Reshaping an antibody interface against an archaeal HEPN domain protein

The target was a HEPN domain-containing protein from Archaea, possibly a single domain of it: MGNYHELINKAQKEINSSDHLLFVTYNIVKDSKFVFSVTNQLIDAVKYALEALLEFERKSKLIEPYPKQFNFMVETFKKKVSERREFDERTLIFLTKLVVMEQTINTSSLHFRRGDTYVLADEEFGTQAIELQTIKSYFSSAQEFVTKVGDIIEQD

The starting binder was an antibody Fv: VH: QVQLVQSGAEVKKPGESLKISCKGSGYNFTYQEIGWVRQKPGKGLEWVGIILPDLSETRYSPSFQGLVTFSADKSSSTAYLQWSSLQASDTAIYYCARFGSYGRSPAMDVWGQGTTVTVSS VL: QSVLTQPPSASGTPGQRVTISCSGGSSNIGRNNVNWYQQLPATAPKLLIYNNNKRPSGVSDRFSGSKSGTSASLAISGLQSVDEADYFCAAIDDSLSSILFGGGTKLTVL

Backbone model:
């Protein structure tokens, strides 16, 4: 299952689902649990696309084997790929924000809804809110990233 | 071609159960919402509710809460509408429709042909 | 059940312009976009206008839509006999978390 075509297809599936949840389902139901669902789906989409790009690069002999954890994949991308493939600094900032978001989700002990926000809480580190407008922005950035990775892979 | 094909007409008595189907083809059924709409004889369109096959999430119009149940089978690309106990007032045509991505607007862009349900004593 | 208000009927002669109104409130049309559906006799509804004034592929540019405040309007220019149908407006109502339809307007082409 290291086929980078399969990985980019999985990324696109997560983007398509997120599009519907954010812009069709949420408009009808207005339940912020869907904002949280989309957050996790966008993280997965970006992880699939990033792995697809790095596997494509490794198979092309342009990079060496790399660790498959999300934070390490982002570091490999930053150091070995982003400049050569002409990704801008906004992409690096976005990927880093998603790494932090995944870590926050994994370590939070309490989740609750407050209007159109979804709140992640930890007794020691306080609260962080996942807001609808933030996730709509992340959707746009994720879609752009997945599209560009797909274009890179298809050029060959 | 994107299509929704519904099961055939049903004639039932009050108190009987019924499950009708809506099969999607030509698109990825899992990722697109299915809405259900009722039309009583000679009347307008009424919203019944929505199902998200991907998450198995359902939401019913207040007028239908507790009266019907939606389900979906992702492997057969089929959505279902069912009653546990039909009433004469359930006599109507029932449409399924999918929500399209027209400018990220919740619009029902493909409709099934309708299933006529007749409930008579 | 709440519905959006439409005139029950409208008529025109071939070549004329006809408008169909749709009236709602602040919890539905006032906050949300309006869609229009055409239902030809003995057929399923068909999406005619989405997002207030957009046409799906395959819908004639003789059909147009608009929205102002809590009201919407469908216009049909160059009226043809094939336009004889029922027309329904629809919008999400935030207080009901549901789609509301108008009562429908039966258009007759004389």
């Amino acid at each position: 299952m290291g086929n980078y075509h399969e990985l980019i297809n999985k990324a696109q599936k997560e983007i398509n689902s997120s599009d519907h949840l954010l812009f069709v389902t949420y408009n009808i139901v207005k339940d912020s649990k869907f904002v949280f669902s989309v957050t996790n789906q966008l993280i997965d989409a970006v992880k699939y696309a990033l792995e697809a790009l790095l596997e494509f690069e490794r198979k092309s002999k342009l990079i060496e084997p790399y660790p498959k954890q999300f934070n390490f994949m982002v570091e490999t991308f930053k150091k070995k790929v982003s400049e050569r493939r002409e990704f801008d600094e906004r992409t690096l900032i976005f990927l880093t924000k998603l790494v932090v978001m995944e870590q926050t989700i994994n370590t939070s002990s309490l989740h609750f809804r407050r209007g159109d926000t979804y709140v992640l809480a930890d007794e020691e580190f306080g609260t962080q809110a996942i807001e609808l407008q933030t996730i709509k922005s992340y959707f746009s950035s994720a879609q752009e990233f997945v599209t560009k990775v797909g274009d890179i892979i298809e050029q060959d | 071609q994107v299509q929704l094909v519904q099961s055939g007409a049903e004639v039932k008595k009050p108190g009987e159960s019924l499950k009708i189907s809506c099969k999607g083809s030509g698109y990825n059924f899992t990722y697109q919402e299915i809405g259900w709409v009722r039309q009583k004889p000679g009347k307008g369109l009424e919203w019944v509710g929505i199902i998200l096959p991907d998450l198995s999430e359902t939401r019913y119009s207040p007028s239908f809460q507790g009266l019907v149940t939606f389900s979906a089978d992702k492997s057969s690309s089929t959505a279902y509408l069912q009653w546990s106990s039909l009433q004469a007032s359930d006599t109507a045509i029932y449409y399924c429709a999918r929500f399209g991505s027209y400018g990220r607007s919740p619009a029902m862009d493909v409709w099934g042909q309708g299933t006529t349900v007749t409930v008579s004593s | 059940q709440s519905v959006l208000t439409q005139p029950p009927s409208a008529s025109g002669t071939p070549g004329q312009r006809v408008t169909i109104s749709c009236s709602g409130g602040s919890s539905n049309i006032g906050r949300n976009n309006v869609n229009w559906y055409q239902q030809l006799p003995a057929t399923a509804p068909k999406l005619l206008i989405y997002n207030n004034n957009k046409r799906p592929s395959g819908v004639s540019d003789r059909f147009s839509g608009s929205k102002s405040g809590t009201s919407a309007s469908l216009a049909i220019s160059g009226l043809q006999s094939v336009d004889e149908a029922d027309y329904f407006c629809a919008a999400i109502d935030d207080s009901l978390s549901s789609i509301l339809f108008g009562g429908g307007t039966k258009l007759t082409v004389l």

Binding effects described here are predictions made by computer, as are the structures; nothing was measured. Binder residues carry H: for the heavy chain or L: for the light, numbered sequentially along each, while target residues have no prefix.

The site was mostly helical. His20 and Thr25 offered hydrogen bonds among the nonpolar Leu21, Phe23, Val24, Ile28 and Phe34, while Asp19, Lys30, Asp31 and Lys33 formed salt bridges with the antibody. Each mutant was built on, and compared with, the best design so far, called the parent.

The first mutant combined H:leucine 55 to asparagine, H:arginine 104 to serine and H:proline 106 to alanine, and ranked far worse. H:Leu55 had rested against Leu21 and Phe34, H:Pro106 against Ile28, and H:Arg104 against Phe23 and Phe139 while pairing with Asp19. The mutant could not be placed reliably on the target, perhaps because so much nonpolar surface and a salt bridge were removed together.

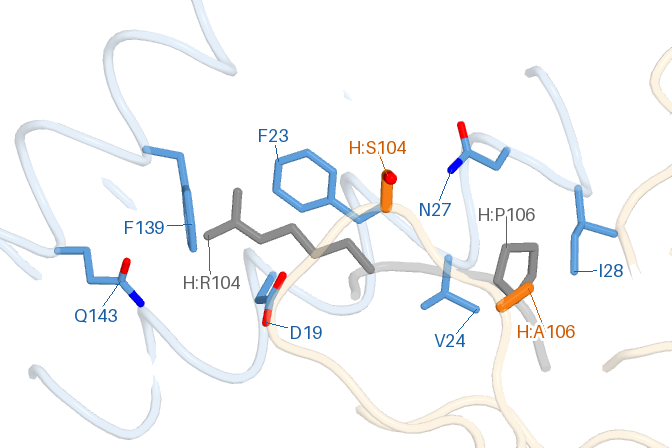
H:arginine 104 to serine and H:proline 106 to alanine near Asp19, Phe23 and Ile28, with old side chains gray, new ones orange and target residues blue. Only one of the repeated predictions is pictured each time, with dashes for its possible hydrogen bonds; the text follows the consensus of the predictions, so the two can differ.

H:glutamate 33 to threonine, in the first heavy-chain loop, outperformed the parent in silico. Threonine kept the hydrogen bonds to His20 and Thr25 and added a backbone-mediated one to His20, while giving up contact with Val24 and the Thr25 backbone. A small neutral hydroxyl is probably cheaper to bury here than a carboxylate, which must shed tightly held water. This mutant became the parent.

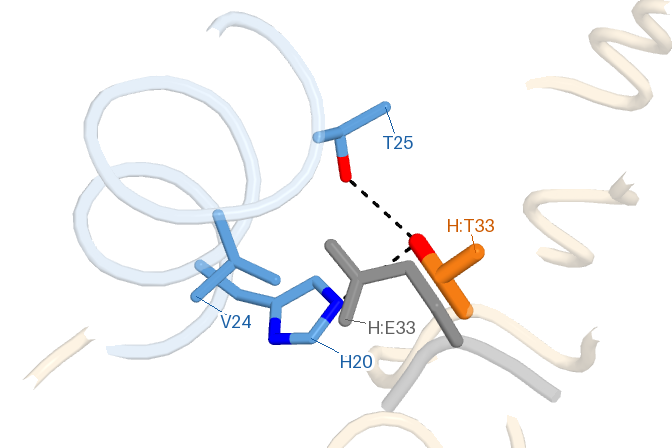
H:glutamate 33 to threonine beside His20, Val24 and Thr25.

Together, H:leucine 52 to phenylalanine, H:glutamate 57 to aspartate and H:arginine 104 to isoleucine were predicted to diminish binding sharply. No dependable pose emerged. Plausibly, isoleucine forfeited the Asp19 salt bridge, the shorter aspartate struggled to reach Lys33, or phenylalanine crowded Leu21 and Thr25, which leucine had only grazed.

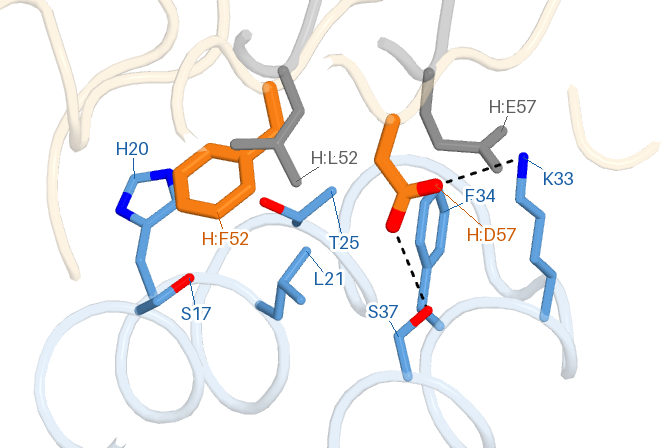
H:glutamate 57 to aspartate and H:leucine 52 to phenylalanine near Leu21, Thr25, Lys33 and Phe34.

Pairing H:leucine 55 to glutamine with H:arginine 104 to methionine ranked far worse, again without a trustworthy pose. Glutamine put a polar group where leucine had met Leu21. Methionine is long and flexible like arginine but cannot pair with Asp19. Either change could have been responsible.

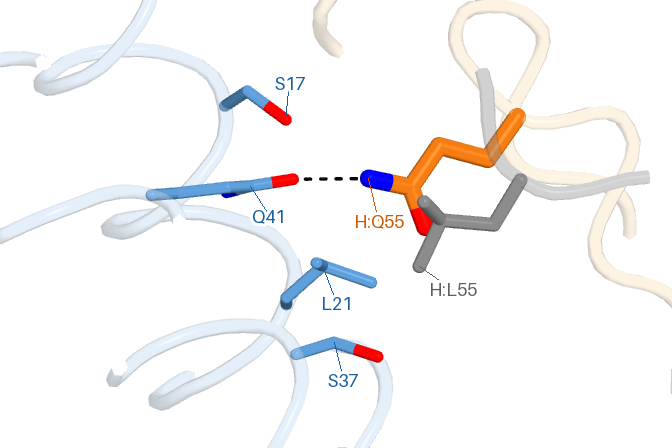
H:leucine 55 to glutamine near Ser17, Leu21 and Ser37.

H:glutamine 32 to histidine with H:serine 101 to glutamine left the ranking essentially unchanged. Position 32 touched His20 more lightly, position 101 had no lasting contact either way, and H:Arg59 slipped off Phe34. The parent was retained.

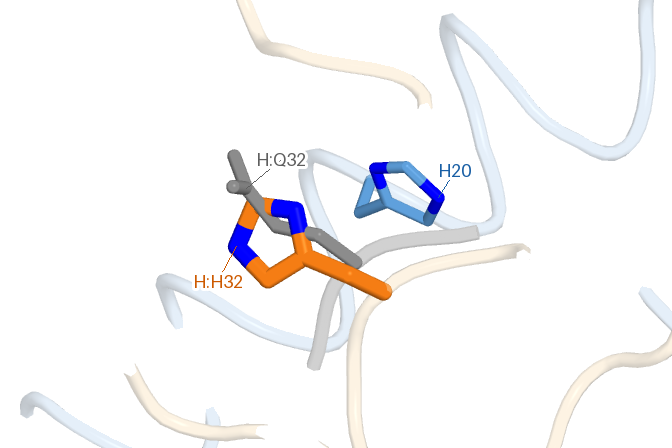
H:glutamine 32 to histidine beside His20.

The next mutant, carrying H:leucine 52 to isoleucine, H:phenylalanine 99 to isoleucine and H:serine 101 to glutamine, was predicted to boost binding. H:Ile52 nestled against Leu21, Thr25 and Phe34, where leucine had made only glancing contacts, suggesting that branching nearer the backbone suited this patch. H:Ile99 traded contact with Ile28 for a light brush with His20 and Val24, H:Gln101 stayed unengaged, and H:Arg59 drew near the like-charged Arg113. All three replacements were carried forward, their individual shares unresolved.

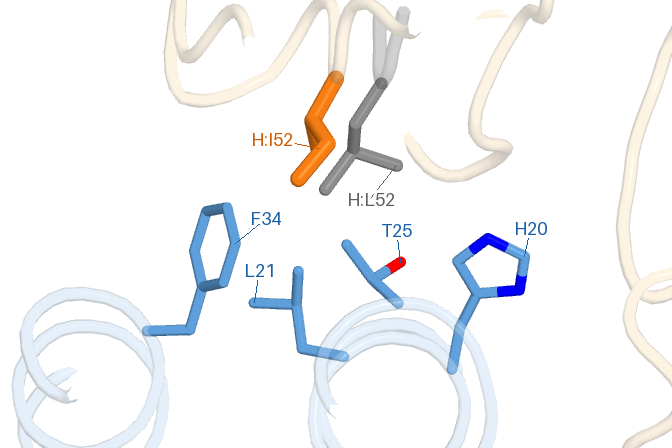
H:leucine 52 to isoleucine among His20, Leu21, Thr25 and Phe34.

A mutant with H:isoleucine 99 to valine, H:serine 105 to glycine and L:serine 97 to alanine underperformed heavily in silico. The contacts did not explain it: both heavy-chain positions still skimmed Val24, and L:Ala97 sat more snugly on Val29. Glycine may have loosened the third heavy-chain loop.

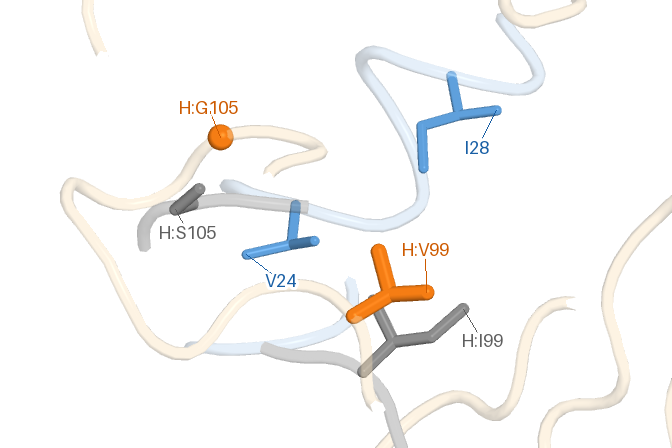
H:isoleucine 99 to valine and H:serine 105 to glycine near Val24 and Ile28.

H:leucine 55 to isoleucine plus L:isoleucine 92 to phenylalanine ranked far worse. H:Ile55 kept Leu21 and exchanged Ser37 for Phe34, while L:Phe92 kept Ile28 and exchanged Asn27 for Lys30. New hydrogen bonds appeared elsewhere, so the contacts gave no clear cause, although the aromatic ring may have been too bulky.

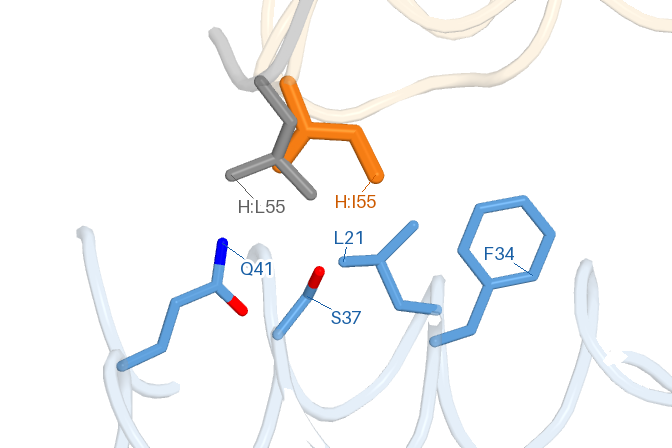
H:leucine 55 to isoleucine near Leu21, Phe34 and Ser37.

Predicted binding held about level with H:isoleucine 50 to valine and H:isoleucine 99 to proline. Position 50 remained at the fringe, near Val29. H:Pro99 settled against Val24 and H:Leu55 reached Phe34, but H:Ile52 lost Leu21, so gains and losses may have cancelled. Neither replacement was kept.

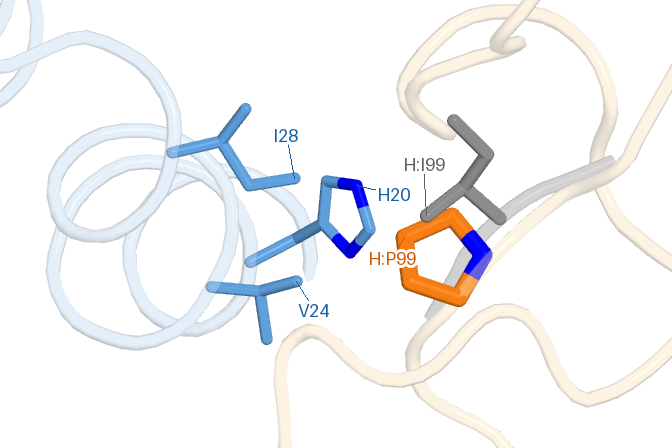
H:isoleucine 99 to proline near His20, Val24 and Ile28.

Combining H:isoleucine 52 to leucine, H:isoleucine 99 to leucine and L:serine 97 to alanine was predicted to diminish binding. H:Leu52 held Leu21 but let go of Thr25 and Phe34, and H:Leu99 remained loosely engaged. Closer contact between L:Ala97 and Val29 apparently did not compensate.

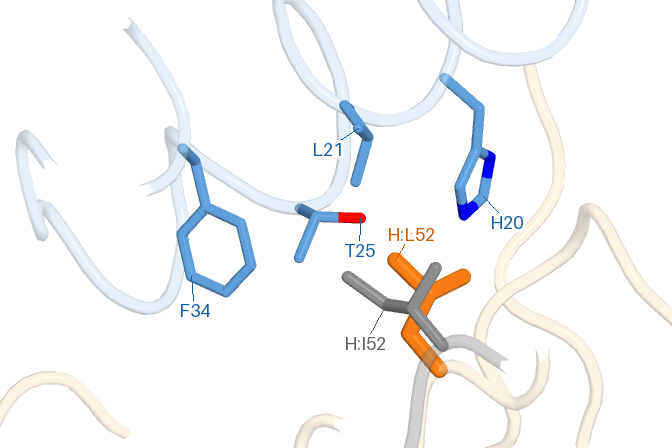
H:isoleucine 52 to leucine beside Leu21, Thr25 and Phe34.

On its own, H:isoleucine 52 to leucine also ranked worse. Leucine lost Phe34 and merely brushed His20, Leu21 and Thr25. This isolated a real preference in the predictions for H:Ile52, and since the two residues are isomers, shape was the likely reason.

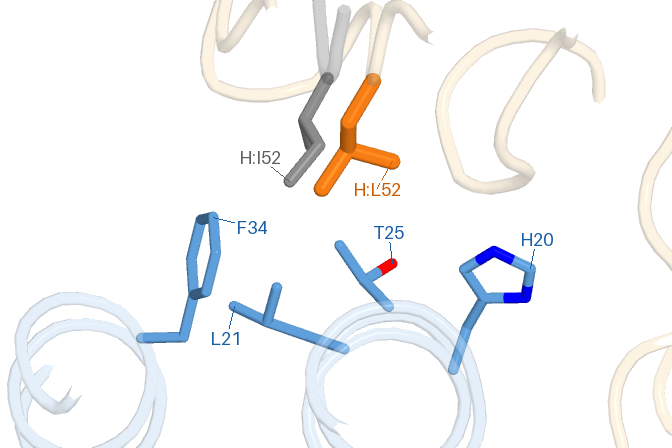
H:isoleucine 52 to leucine among His20, Leu21, Thr25 and Phe34.

With H:tyrosine 31 to histidine and L:isoleucine 92 to valine, the design outperformed its parent in silico. Histidine preserved the contacts with Lys13 and Ser17. Valine kept Ile28 but not Asn27, and L:Ile99 now reached Ile28 too. Smaller side chains may have let the surfaces settle together, though neither replacement was tested alone. Both entered the parent.

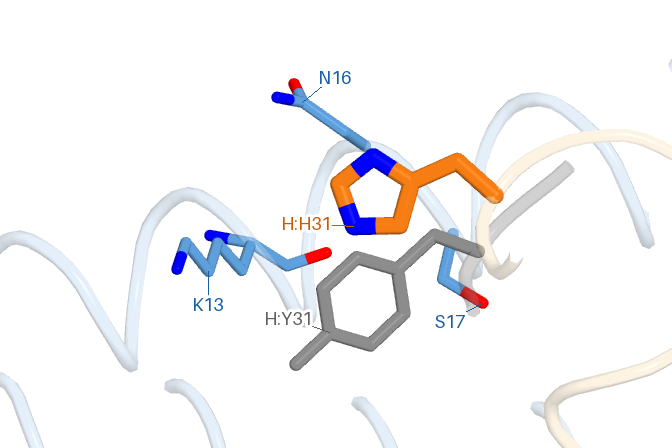
H:tyrosine 31 to histidine beside Lys13, Asn16 and Ser17.

H:glutamine 32 to histidine with H:tyrosine 102 to leucine ranked better and became the parent. H:His32 lay against His20 in place of glutamine's hydrogen bond, while position 102 had no persistent contact before or after. H:Gln101 gained a hydrogen bond to Asp19, H:Thr33 pressed closer to Thr25 and H:Ile99 to His20, although H:Leu55 left Leu21. H:His32 had brought no gain in an earlier pairing, so the benefit may have depended on its surroundings or on H:Leu102 reshaping the loop.

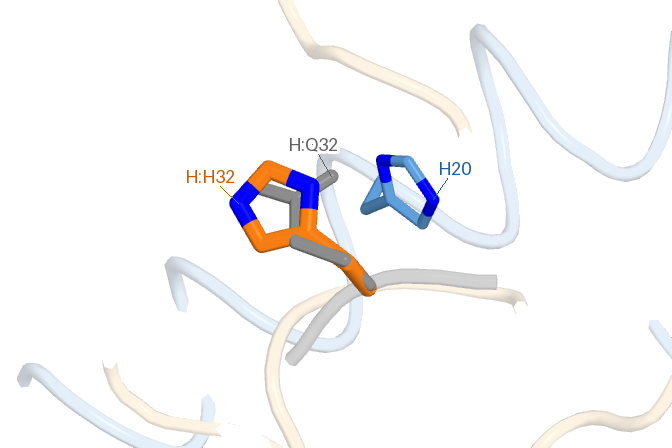
H:glutamine 32 to histidine next to His20.

H:histidine 31 to glutamine together with H:arginine 104 to tyrosine ranked about the same, and the parent stood. H:Gln31 touched Asn16 instead of Lys13. H:Tyr104 replaced the Asp19 salt bridge with a hydrogen bond and still covered Phe23 and Val24. This suggested that position 104 could do without a charge if it kept both reach and a polar tip.

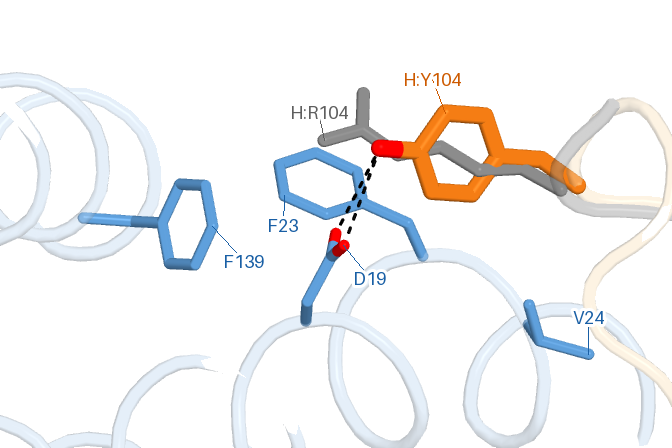
H:arginine 104 to tyrosine beside Asp19, Phe23 and Val24.

The pair H:histidine 31 to phenylalanine and H:proline 53 to isoleucine was predicted to diminish binding greatly. H:Phe31 touched Ser17 as well as Lys13, and H:Asp54 gained hydrogen bonds, though H:Arg104 lost Val24. Position 53 made no stable contact in either form. The contacts hardly explained the drop; proline may have been holding the second heavy-chain loop in shape.

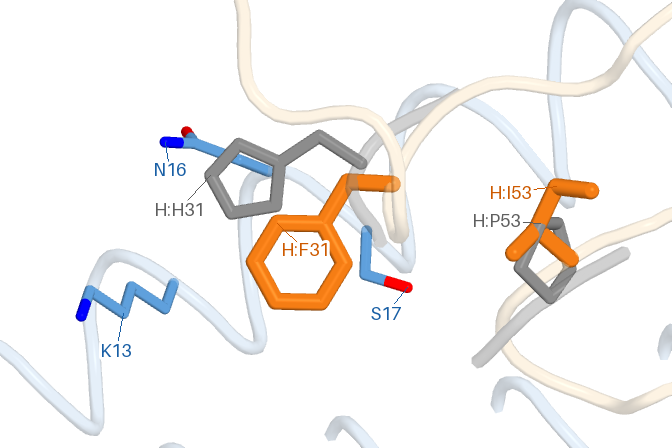
H:histidine 31 to phenylalanine and H:proline 53 to isoleucine, with Lys13, Asn16 and Ser17.

H:arginine 59 to glutamine, made alone, ranked far worse. Glutamine retained Val29 but lost Phe34 and the salt bridge to Asp31, while H:Ile99 came away from Ile28 and L:Ser97 from Val29. Arginine's reach and charge pairing seemed to be worth much more than any repulsion from Arg113.

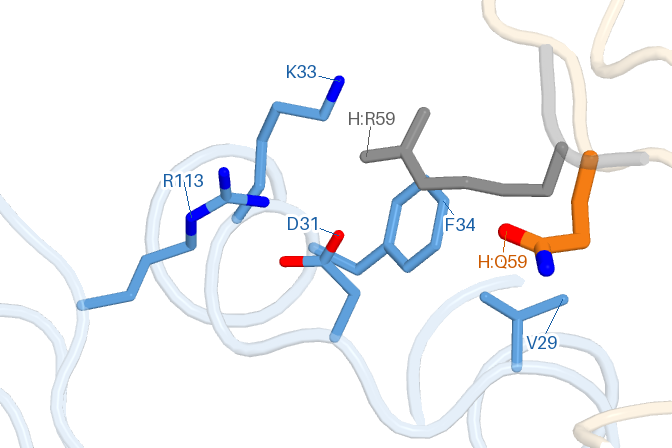
H:arginine 59 to glutamine near Val29, Asp31, Phe34 and Arg113.

H:histidine 31 to phenylalanine, H:arginine 104 to serine and L:valine 92 to isoleucine together underperformed by a wide margin in silico. H:Ser104 lost Asp19 and Val24 and scarcely reached Phe23. H:Phe31 spread across Lys13, Asn16 and Ser17, while L:Ile92 kept Ile28 but lost Asn27. Losing arginine was a likely cause, although H:Phe31 had also appeared in another poorly ranked mutant.

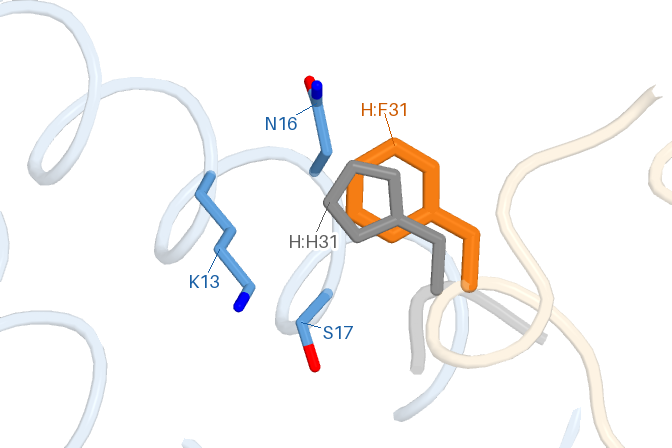
H:histidine 31 to phenylalanine beside Lys13, Asn16 and Ser17.

The best design overall carried H:His31, H:His32, H:Thr33, H:Ile52, H:Ile99, H:Gln101, H:Leu102 and L:Val92. It ranked far better than the start, with a confidently predicted interface: VH: QVQLVQSGAEVKKPGESLKISCKGSGYNFTHHTIGWVRQKPGKGLEWVGIIIPDLSETRYSPSFQGLVTFSADKSSSTAYLQWSSLQASDTAIYYCARIGQLGRSPAMDVWGQGTTVTVSS VL: QSVLTQPPSASGTPGQRVTISCSGGSSNIGRNNVNWYQQLPATAPKLLIYNNNKRPSGVSDRFSGSKSGTSASLAISGLQSVDEADYFCAAVDDSLSSILFGGGTKLTVL

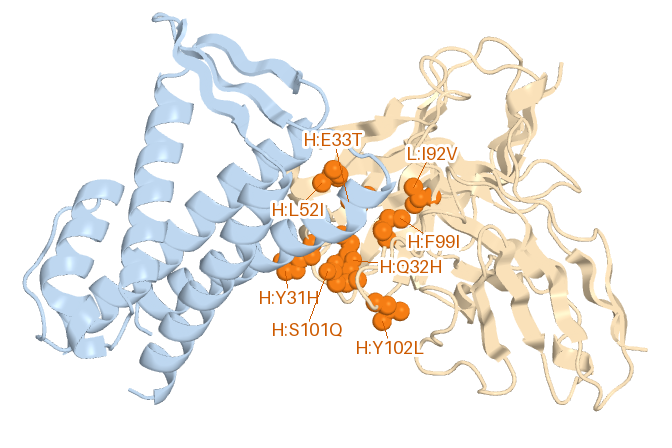
The whole final complex, with the target pale blue, the binder pale orange and side chains that differ from the start as orange spheres.

Against this target, the predictions favored a compact, neutral center flanked by charge pairs. Single replacements gave the firmest evidence: H:Thr33 as a small hydrogen-bonding partner for His20 and Thr25, H:Ile52 as a branched nonpolar fit to Thr25 and Phe34, and H:Arg59 as a long cation reaching Asp31. Combined replacements suggested that H:104 needs a long side chain with a polar tip, arginine or tyrosine, spanning Asp19, Phe23 and Val24. The best design also met His20 with H:His32 and H:Gln101, surrounded Ile28 with H:Ile99, H:Pro106, L:Val92 and L:Ile99, and paired H:Glu57 with Lys33 and L:Asp94 with Lys30.

The predictions disfavored glutamate at H:33, leucine at H:52 and glutamine at H:59. Less certainly, because they came with other changes, they argued against serine or nonpolar residues at H:104, phenylalanine at H:31, H:52 or L:92, replacing H:Leu55, and disturbing loop residues such as H:Pro53 and H:Ser105.